# Editing a nanobody against a bacterial restriction endonuclease

The target is a bacterial restriction endonuclease: MKKEWDKTQDWFWEGNIQEKIANYMEITEGFKVTEKANTESKKQGPDIKGEKDGKYRIVAIKGYPSDKYTANFPGGKKGEKKRTNPNTQARHWFSEALVEILLRKCSDPNIEIALGFPYFKVYENLVERITWLRSKVGISCYFVKEAGEVIYLHSD

The starting binder is a nanobody, numbered sequentially along its chain: QVQLVESGGGLVQAGGSLRLACIASGRTRNVYVMAWFRQAPGKEREFVAAIKPYFGSTYYGESVKGRFTISRDNAKNTVYLQMNRLKPEDTAVYFCAAKRSLSVRNLSPSEFDFWGQGTQVTVSS

In silico complex, binder last:
């Protein structure tokens, strides 16, 4: 039987990216992950919060937009190919994640802040373009490759 | 705090091949771009090729596209430059360079934080 497309099967779906980064934080970096947001609820809050040696790290995570609709609505049906460029939506998602971690840092200057994304050229380019900001504020970044490898970019 | 050591230079006839290696040591985990530059006598350093070791992205100068290939072996902290179909105008000292910034929008020598001592490549007619 052919299986209908479902966004959670895409390796770049936000929930899959969150899982990979949380595992990396625990297994490789030694954090105790104390919070993970429900990626389907769209509620505000940290996607991941981890603790290590008395310090907290907040990671704001976005997936990569599907080029297919996820629900029926006037402009298209579930599973149909979208007419808009996914990179346009990805730029909006990047901006949302960046603002989120900056506001959290402003509220608690002692936390560490990070971004997390699937590895796509648009996200690599945006992270590169904010190199000065990342260095001055202390913003690290996780990239998840399709095969599951996690790349950690230090802020310093 | 990052040291770069080049090897593999030498004398080769036109049309031949050489493979350069650059071994990085020290605090290398934050090195996000590695590159090769070259300098012929009386000329400024010229960009040859760059790689983002962790992402695999590669970048080439126009004069070497299709002839040179940059690659990496992250387990050995080594970047390679495979040089094929060498021409006399490829004769130069080849330098390995590295930087902590991910940016490749400006690949001038001034943007690189760490440099090797260079290795001579001489291509005879």
């Amino acid at each position: 039987m052919k299986k209908e497309w479902d966004k959670t099967q895409d390796w770049f779906w936000e929930g899959n990216i969150q899982e990979k980064i949380a595992n990396y934080m625990e297994i490789t970096e030694g954090f105790k992950v104390t919070e993970k947001a429900n990626t389907e609820s769209k509620k505000q809050g940290p996607d991941i919060k981890g603790e290590k040696d008395g310090k907290y790290r907040i990671v704001a995570i976005k997936g990569y937009p599907s080029d297919k609709y996820t629900a029926n609505f006037p402009g298209g049906k579930k599973g149909e190919k979208k007419r808009t460029n996914p990179n346009t939506q990805a730029r909006h998602w990047f901006s949302e994640a960046l603002v989120e971690i900056l506001l959290r840092k402003c509220s608690d200057p002692n936390i560490e802040i990070a971004l997390g994304f699937p590895y796509f050229k648009v996200y690599e380019n945006l992270v590169e373009r904010i190199t000065w900001l990342r260095s001055k504020v202390g913003i690290s970044c996780y990239f998840v490759k399709e095969a599951g490898e996690v790349i950690y970019l230090h802020s310093d | 705090q990052v040291q770069l050591v080049e090897s593999g230079g030498g004398l080769v006839q036109a049309g031949g091949s050489l493979r350069l290696a650059c071994i990085a040591s020290g605090r290398t985990r934050n090195v996000y771009v590695m590159a090769w530059f070259r300098q012929a006598p009386g000329k400024e350093r010229e960009f040859v090729a760059a790689i983002k070791p962790y992402f695999g992205s590669t970048y080439y100068g126009e004069s070497v596209k299709g002839r040179f290939t940059i690659s990496r072996d992250n387990a050995k902290n080594t970047v390679y430059l495979q040089m094929n179909r060498l021409k006399p105008e490829d004769t130069a000292v080849y330098f390995c360079a590295a930087k902590r910034s991910l940016s490749v929008r400006n690949l001038s020598p001034s943007e690189f934080d760490f440099w090797g001592q260079g290795t001579q490549v001489t291509v005879s007619s």

All structures and binding outcomes here are computed predictions, not measurements.

## 1. K52Y/S57N

Would the K52Y/S57N mutant bind more weakly than the starting design, or more strongly? More weakly, the prediction says. In the binder's CDR2 loop, K52 forms salt bridges with target E124 and E128, while S57 only grazes the target. Tyrosine removes the positive charge, a plausible cause, but the mutant has no reliable modelled pose and the two edits cannot be separated.

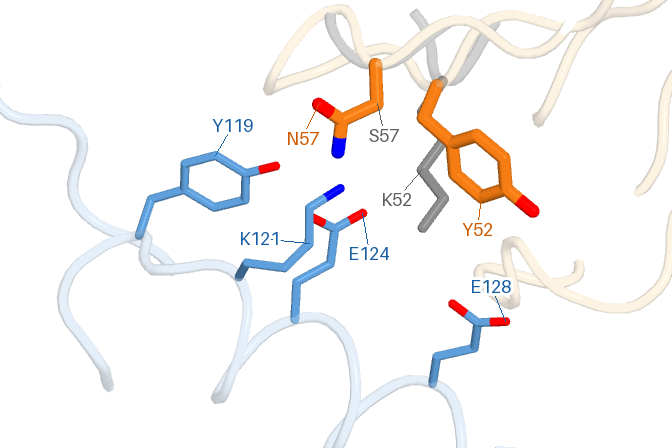
K52Y/S57N near target Y119, K121, E124 and E128, with old side chains in gray, new ones in orange and target residues in blue. Each close-up shows one of several predicted models, with close polar atoms joined by dashes; the text goes by what most predictions agree on, which may be fewer bonds.

## 2. Y32D/S103D

What happens when the binder carries Y32D/S103D? Predicted binding deteriorates. Y32, in CDR1, rests against target L153 and hydrogen bonds to the backbone of H154; S103, in CDR3, hydrogen bonds to target E128. The mutant's placement is uncertain, but losing the ring or putting an acid beside E128 could each hurt.

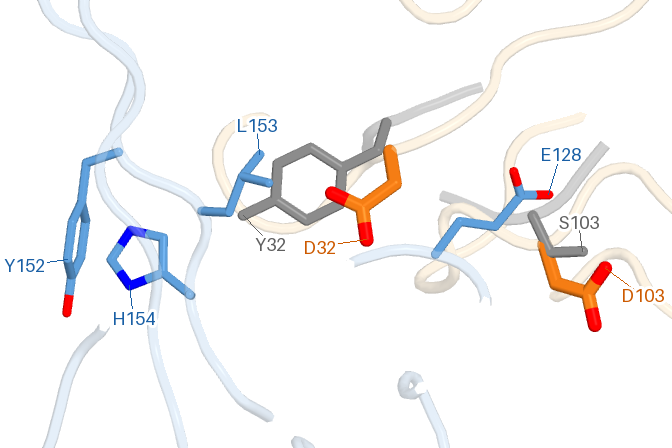
Y32D/S103D near target E128, Y152, L153 and H154.

## 3. K52R

What's the likely effect of K52R? A loss in predicted binding. Arginine keeps the charge that pairs with target E124 and E128, yet no dependable pose emerges. Charge alone seems insufficient, and lysine's slimmer tip may fit these acids better.

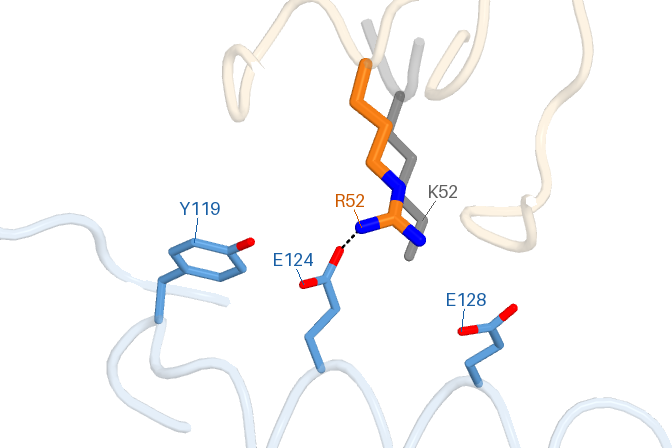
K52R near target Y119, E124 and E128.

## 4. S57D/L102Y

Would S57D/L102Y strengthen the binder's grip? No, modelled binding stays roughly where it was, so the starting design remains the current lead. In CDR3, L102 makes only glancing contact, whereas Y102 lies against target E124, E128 and L153, hydrogen bonds to E124 and makes a backbone hydrogen bond with D156. Binder D57 gains a hydrogen bond to target Y119 but sits near the acidic E124, and that repulsion may cancel the gains.

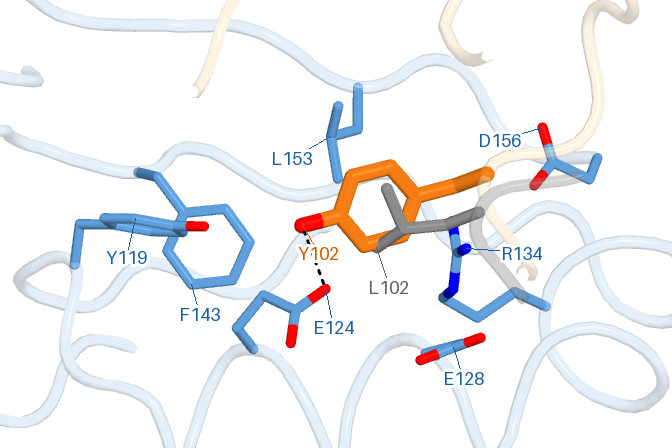
L102Y amid target residues including E124, E128, L153 and D156.

## 5. Y54F/L102A

Would you keep the Y54F/L102A mutant or drop it? Drop it; binding is expected to suffer. Y54, in CDR2, leans on target I151 and loses only its hydroxyl, while the lightly engaged binder L102 loses most of its side chain. With no trustworthy pose, the contacts do not show which loss matters.

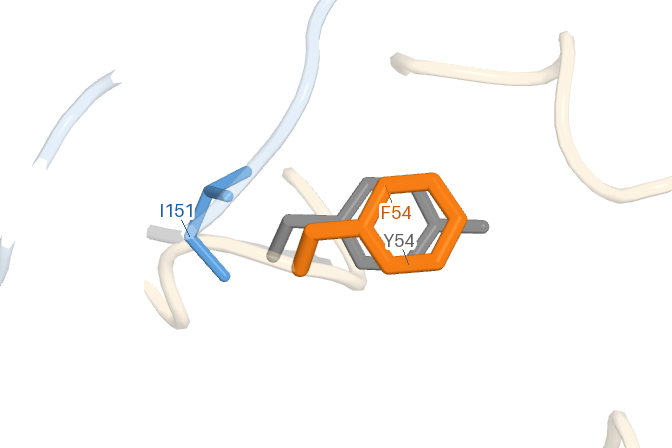
Y54F beside target I151.

## 6. K52F/L102F

Would K52F/L102F bind more weakly than the current lead, or more strongly? More weakly, by prediction. Phenylalanine cannot replace the salt bridges from binder K52 to target E124 and E128. As with the earlier replacements of this lysine, the complex has no settled arrangement, which points toward position 52, though the bulkier F102 may contribute.

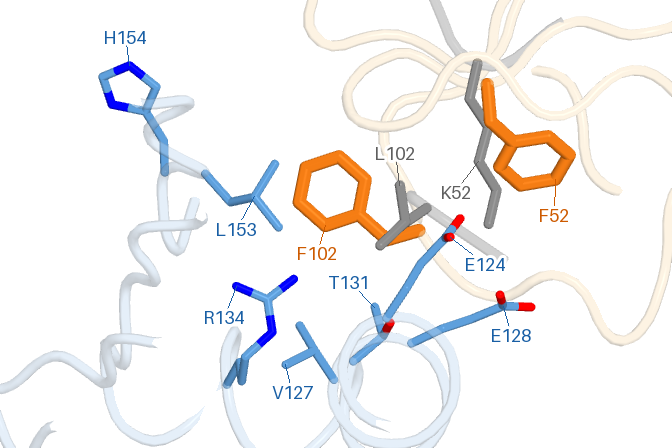
K52F/L102F amid target residues including E124, V127, E128 and L153.

## 7. Y32D

What happens when the binder carries Y32D alone? Computed binding deteriorates, so this edit is unfavorable even without S103D. No clear pose is found, but the short aspartate probably cannot reproduce tyrosine's contact with target L153 or its hydrogen bond to the H154 backbone.

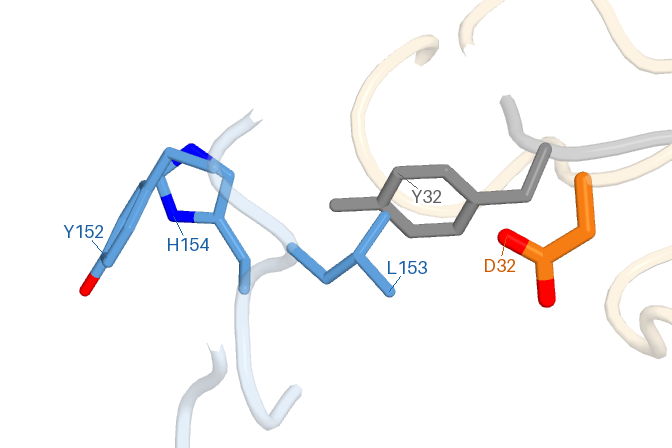
Y32D near target Y152, L153 and H154.

## 8. R29S/S103K

What's the likely effect of R29S/S103K? A predicted loss in binding. R29, in CDR1, only brushes target H154, while binder S103 hydrogen bonds to target E128. Lysine might seem a natural partner for that acid, but the mutant cannot be placed reliably. Crowding at 103 and loss of the arginine are both possible causes.

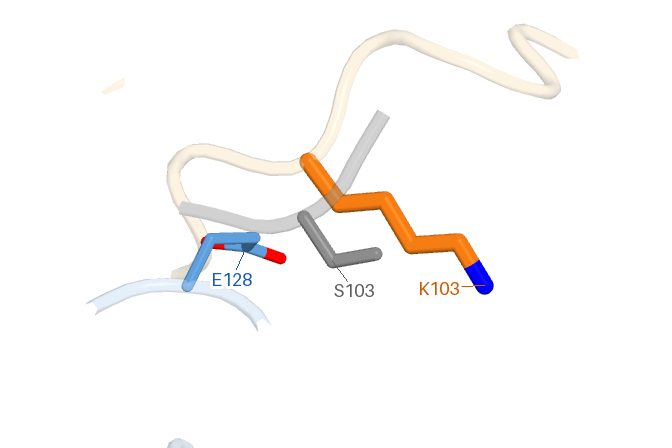
S103K beside target E128.

## 9. N30R/S103Y

Would N30R/S103Y strengthen the binder's grip? Yes, predicted binding improves greatly, and this mutant becomes the current lead. In CDR1, R30 keeps the packing and hydrogen bonding that asparagine had with target H154. Binder Y103 gives up the hydrogen bond to target E128 and rests on T131 instead.

Elsewhere, binder F55 gains contact with target E124, and binder S57 hydrogen bonds to the same acid. The gain may reflect better seating of the whole interface, and neither edit can take the credit alone.

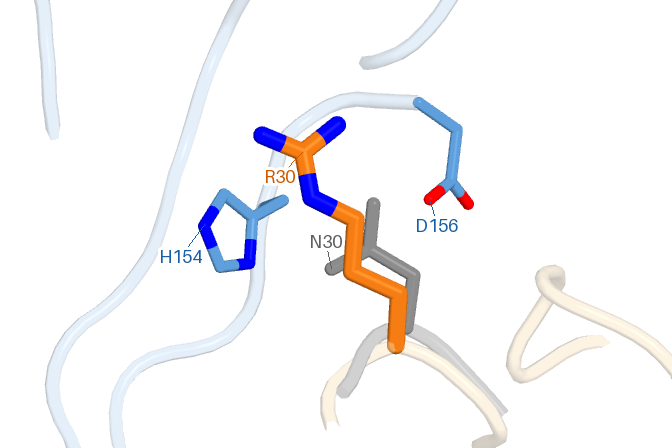
N30R near target H154 and D156.

## 10. Y32E

Would you keep the Y32E mutant or drop it? Either way; computed binding hardly shifts, and the edit is not carried forward. Position 32 trades its contacts with target L153 and H154 for a salt bridge to R134.

Binder R29, R30 and Y54 gain packing against target H154, D156 and L153, respectively. However, R30 loses its hydrogen bond to H154, and Y54 loses a backbone hydrogen bond with target K145, so the exchanges appear to balance. Glutamate may reach R134 where aspartate could not, although Y32D was made on a different lead.

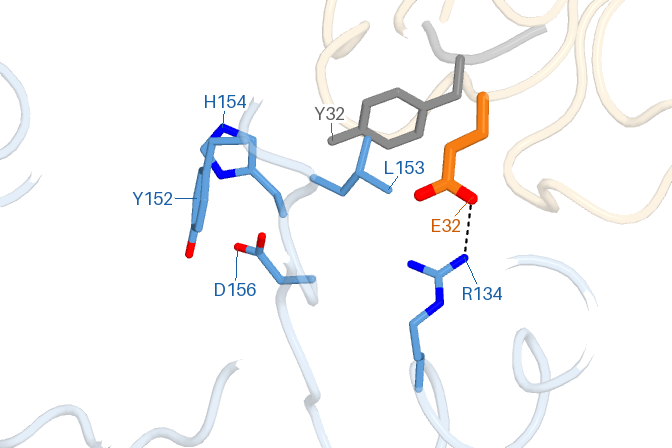
Y32E near target R134, L153, H154 and D156.

## 11. Y32E/P53V

Would Y32E/P53V bind more weakly than the current lead, or more strongly? More strongly, the prediction says, and both edits are carried forward. Binder E32 again pairs with target R134, and the same two hydrogen bonds are lost elsewhere. Binder R29 lies against target H154 and forms a salt bridge with D156, while binder R30 comes near the like charge of R134.

Since Y32E alone is neutral, P53V appears to make the difference. Neither proline nor valine at this CDR2 position touches the target steadily, so the effect is probably indirect, perhaps through a less constrained backbone.

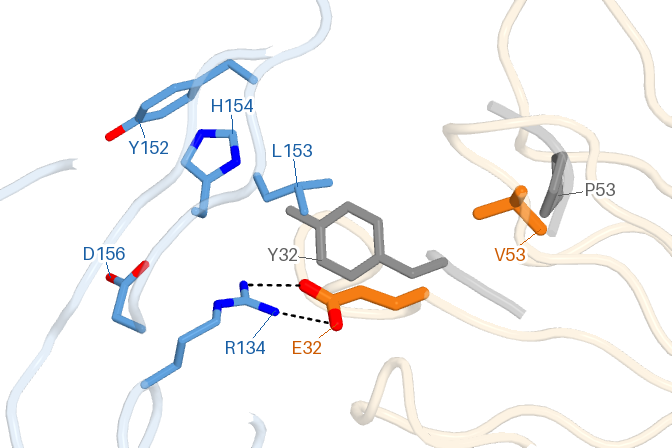
Y32E/P53V with target R134, L153, H154 and D156.

## 12. V104T/R105K

What happens when the binder carries V104T/R105K in CDR3? Modelled binding deteriorates. T104 keeps valine's backbone hydrogen bond with target E128 and adds another hydrogen bond to it, and binder R30 gains one to target S135. But R105 has a salt bridge with E128 and lies against target R129, whereas K105 scarcely reaches E128. That loss seems to outweigh the new bonds.

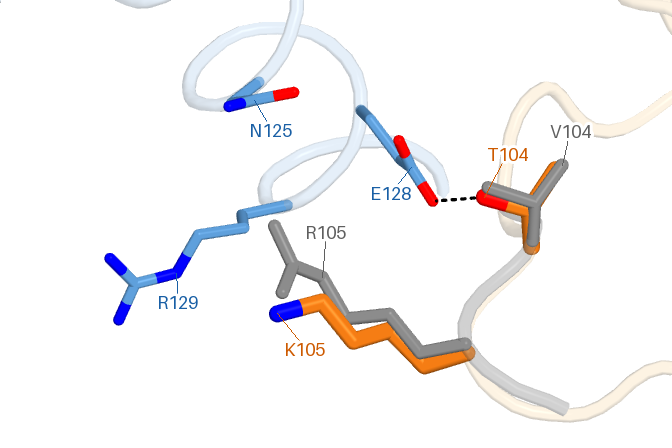
V104T/R105K near target N125, E128 and R129.

## 13. R30H/Y103H

What's the likely effect of R30H/Y103H? A large loss in predicted binding. In the current lead, R30 stretches along target H154, S155 and D156, while Y103 now only skims target E128 and T131. Histidine is shorter than arginine and mostly uncharged, making position 30 the likelier cause, but the edits come together and give no reliable pose.

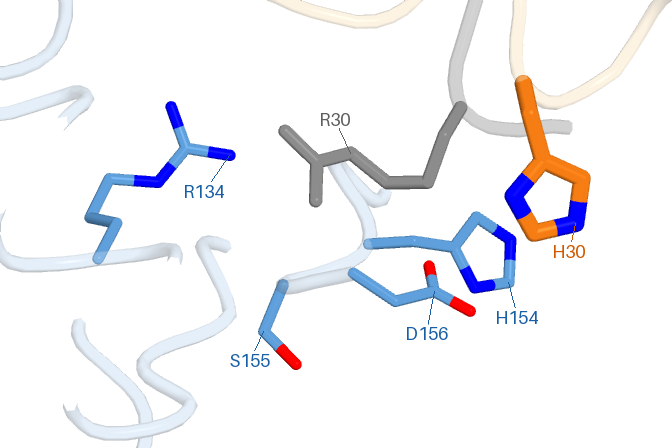
R30H near target R134, H154, S155 and D156.

## 14. R105K

Would R105K alone strengthen the binder's grip? No, it is expected to weaken it. The salt bridge to target E128 and the contact with R129 vanish again, and binder R30's new hydrogen bond to target S135 does not compensate. Arginine's longer reach and flat end apparently justify sitting near the positive R129, and V104T is not needed to explain the earlier loss.

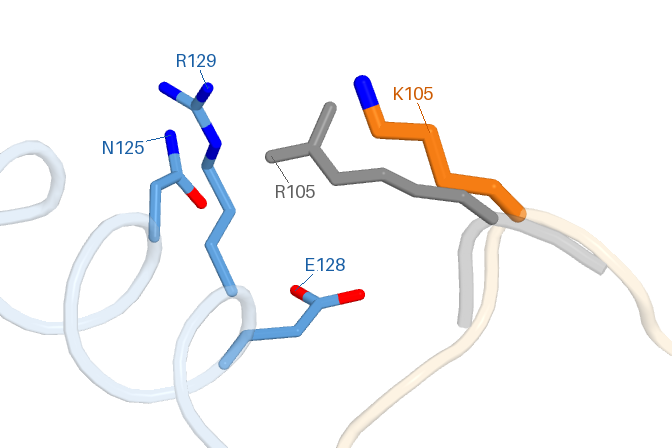
R105K near target N125, E128 and R129.

## 15. F55L/L102V

Would you keep the F55L/L102V mutant or drop it? Drop it; predicted binding suffers badly. F55, in CDR2, nestles among target Y119, E124, F143, I151 and L153. Leucine touches the same residues but may fill this largely hydrophobic patch less well. Binder L102 presses on target V127 and E128, whereas the shorter valine makes only faint contacts.

Binder R29 also loses its hold on target H154 and D156, although binder R30 gains a salt bridge to D156. Looser packing at either edited position could explain the result.

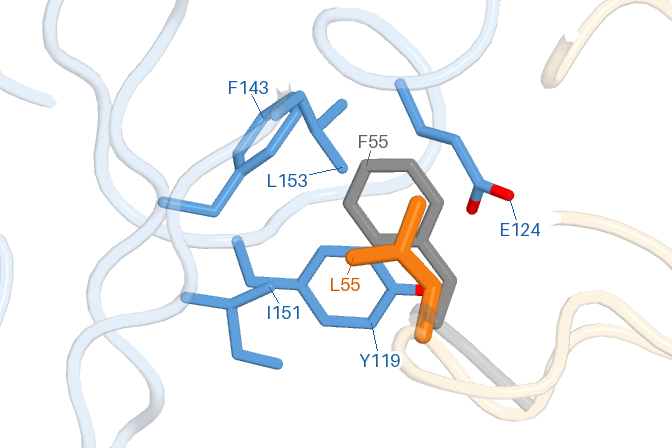
F55L among target Y119, E124, F143, I151 and L153.

## 16. E32W/F55L

Would E32W/F55L bind more weakly than the current lead, or more strongly? Far more weakly, by prediction. Tryptophan cannot keep binder E32's salt bridge to target R134, leucine again removes the ring at 55, and no convincing pose results. Both mutants containing F55L fare very poorly, which casts suspicion on it without isolating it.

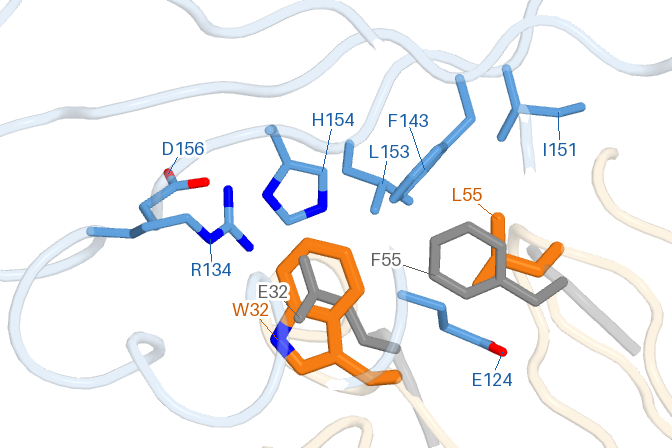
E32W/F55L amid target residues including R134, F143, I151 and L153.

## 17. Y103S

What happens when Y103S restores the binder's original serine? Predicted binding improves, and this mutant becomes the current lead. Tyrosine is hardly engaged, whereas serine fits against target E128 and hydrogen bonds to it. Binder R27 gains a salt bridge to target D156, and binder R30 a hydrogen bond to target S135.

These gains appear to outweigh the loss of R30's packing on target H154, K52's salt bridge to target E128 and S57's hydrogen bond to target K121. The result hints that N30R drove the gain from N30R/S103Y, though the binder has changed since.

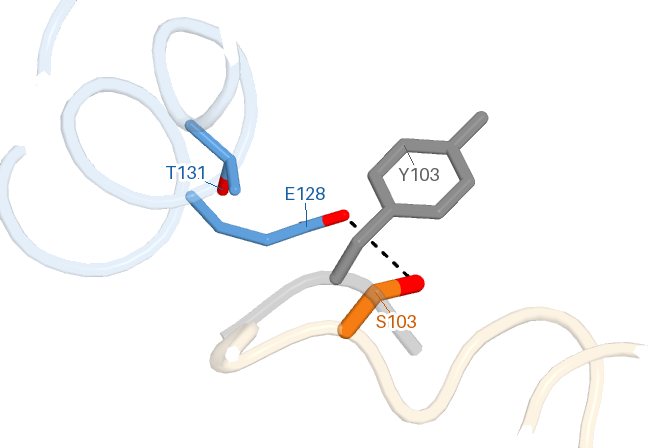
Y103S near target E128 and T131.

## What does this target want from a binder?

The best design overall carries N30R/Y32E/P53V and is predicted to bind far better than the start, with a confidently modelled interface: QVQLVESGGGLVQAGGSLRLACIASGRTRRVEVMAWFRQAPGKEREFVAAIKVYFGSTYYGESVKGRFTISRDNAKNTVYLQMNRLKPEDTAVYFCAAKRSLSVRNLSPSEFDFWGQGTQVTVSS

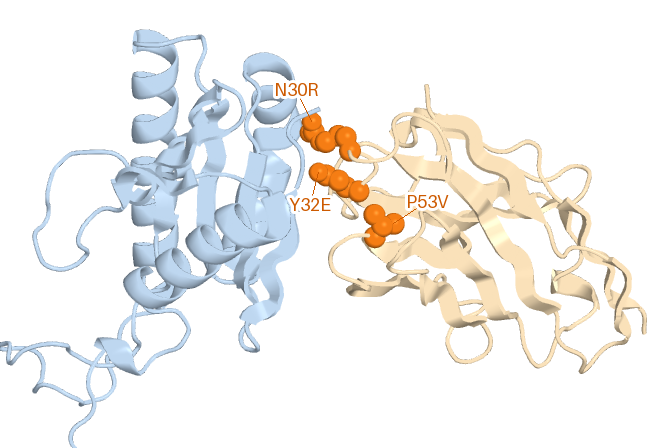
The final complex, with the target in pale blue, the binder in pale orange and side chains that differ from the start as orange spheres.

In CDR1, the predictions favor arginines facing the target's H154 to D156 tail. Binder R30 lies along S155 and D156 and hydrogen bonds to target S135, supported by binder R27 and R29. Glutamate at 32 pairs with target R134, but comes out ahead of tyrosine only alongside valine at 53.

In CDR2, they favor aromatic side chains, F55 with Y54 beside it, over the target patch of Y119, F143, I151 and L153, and lysine at 52 opposite target E124. In CDR3, the favored residues gather around target E128: leucine at 102 for packing, a small serine at 103 for hydrogen bonding, and arginine rather than lysine at 105.

The clearest edits to avoid are K52R, R105K and Y32D, each predicted to weaken binding alone, so conserving charge is no guarantee. Paired edits also argue, less directly, against aromatics at 52, histidine at 30, charged residues at 103 and smaller side chains at 55 or 102.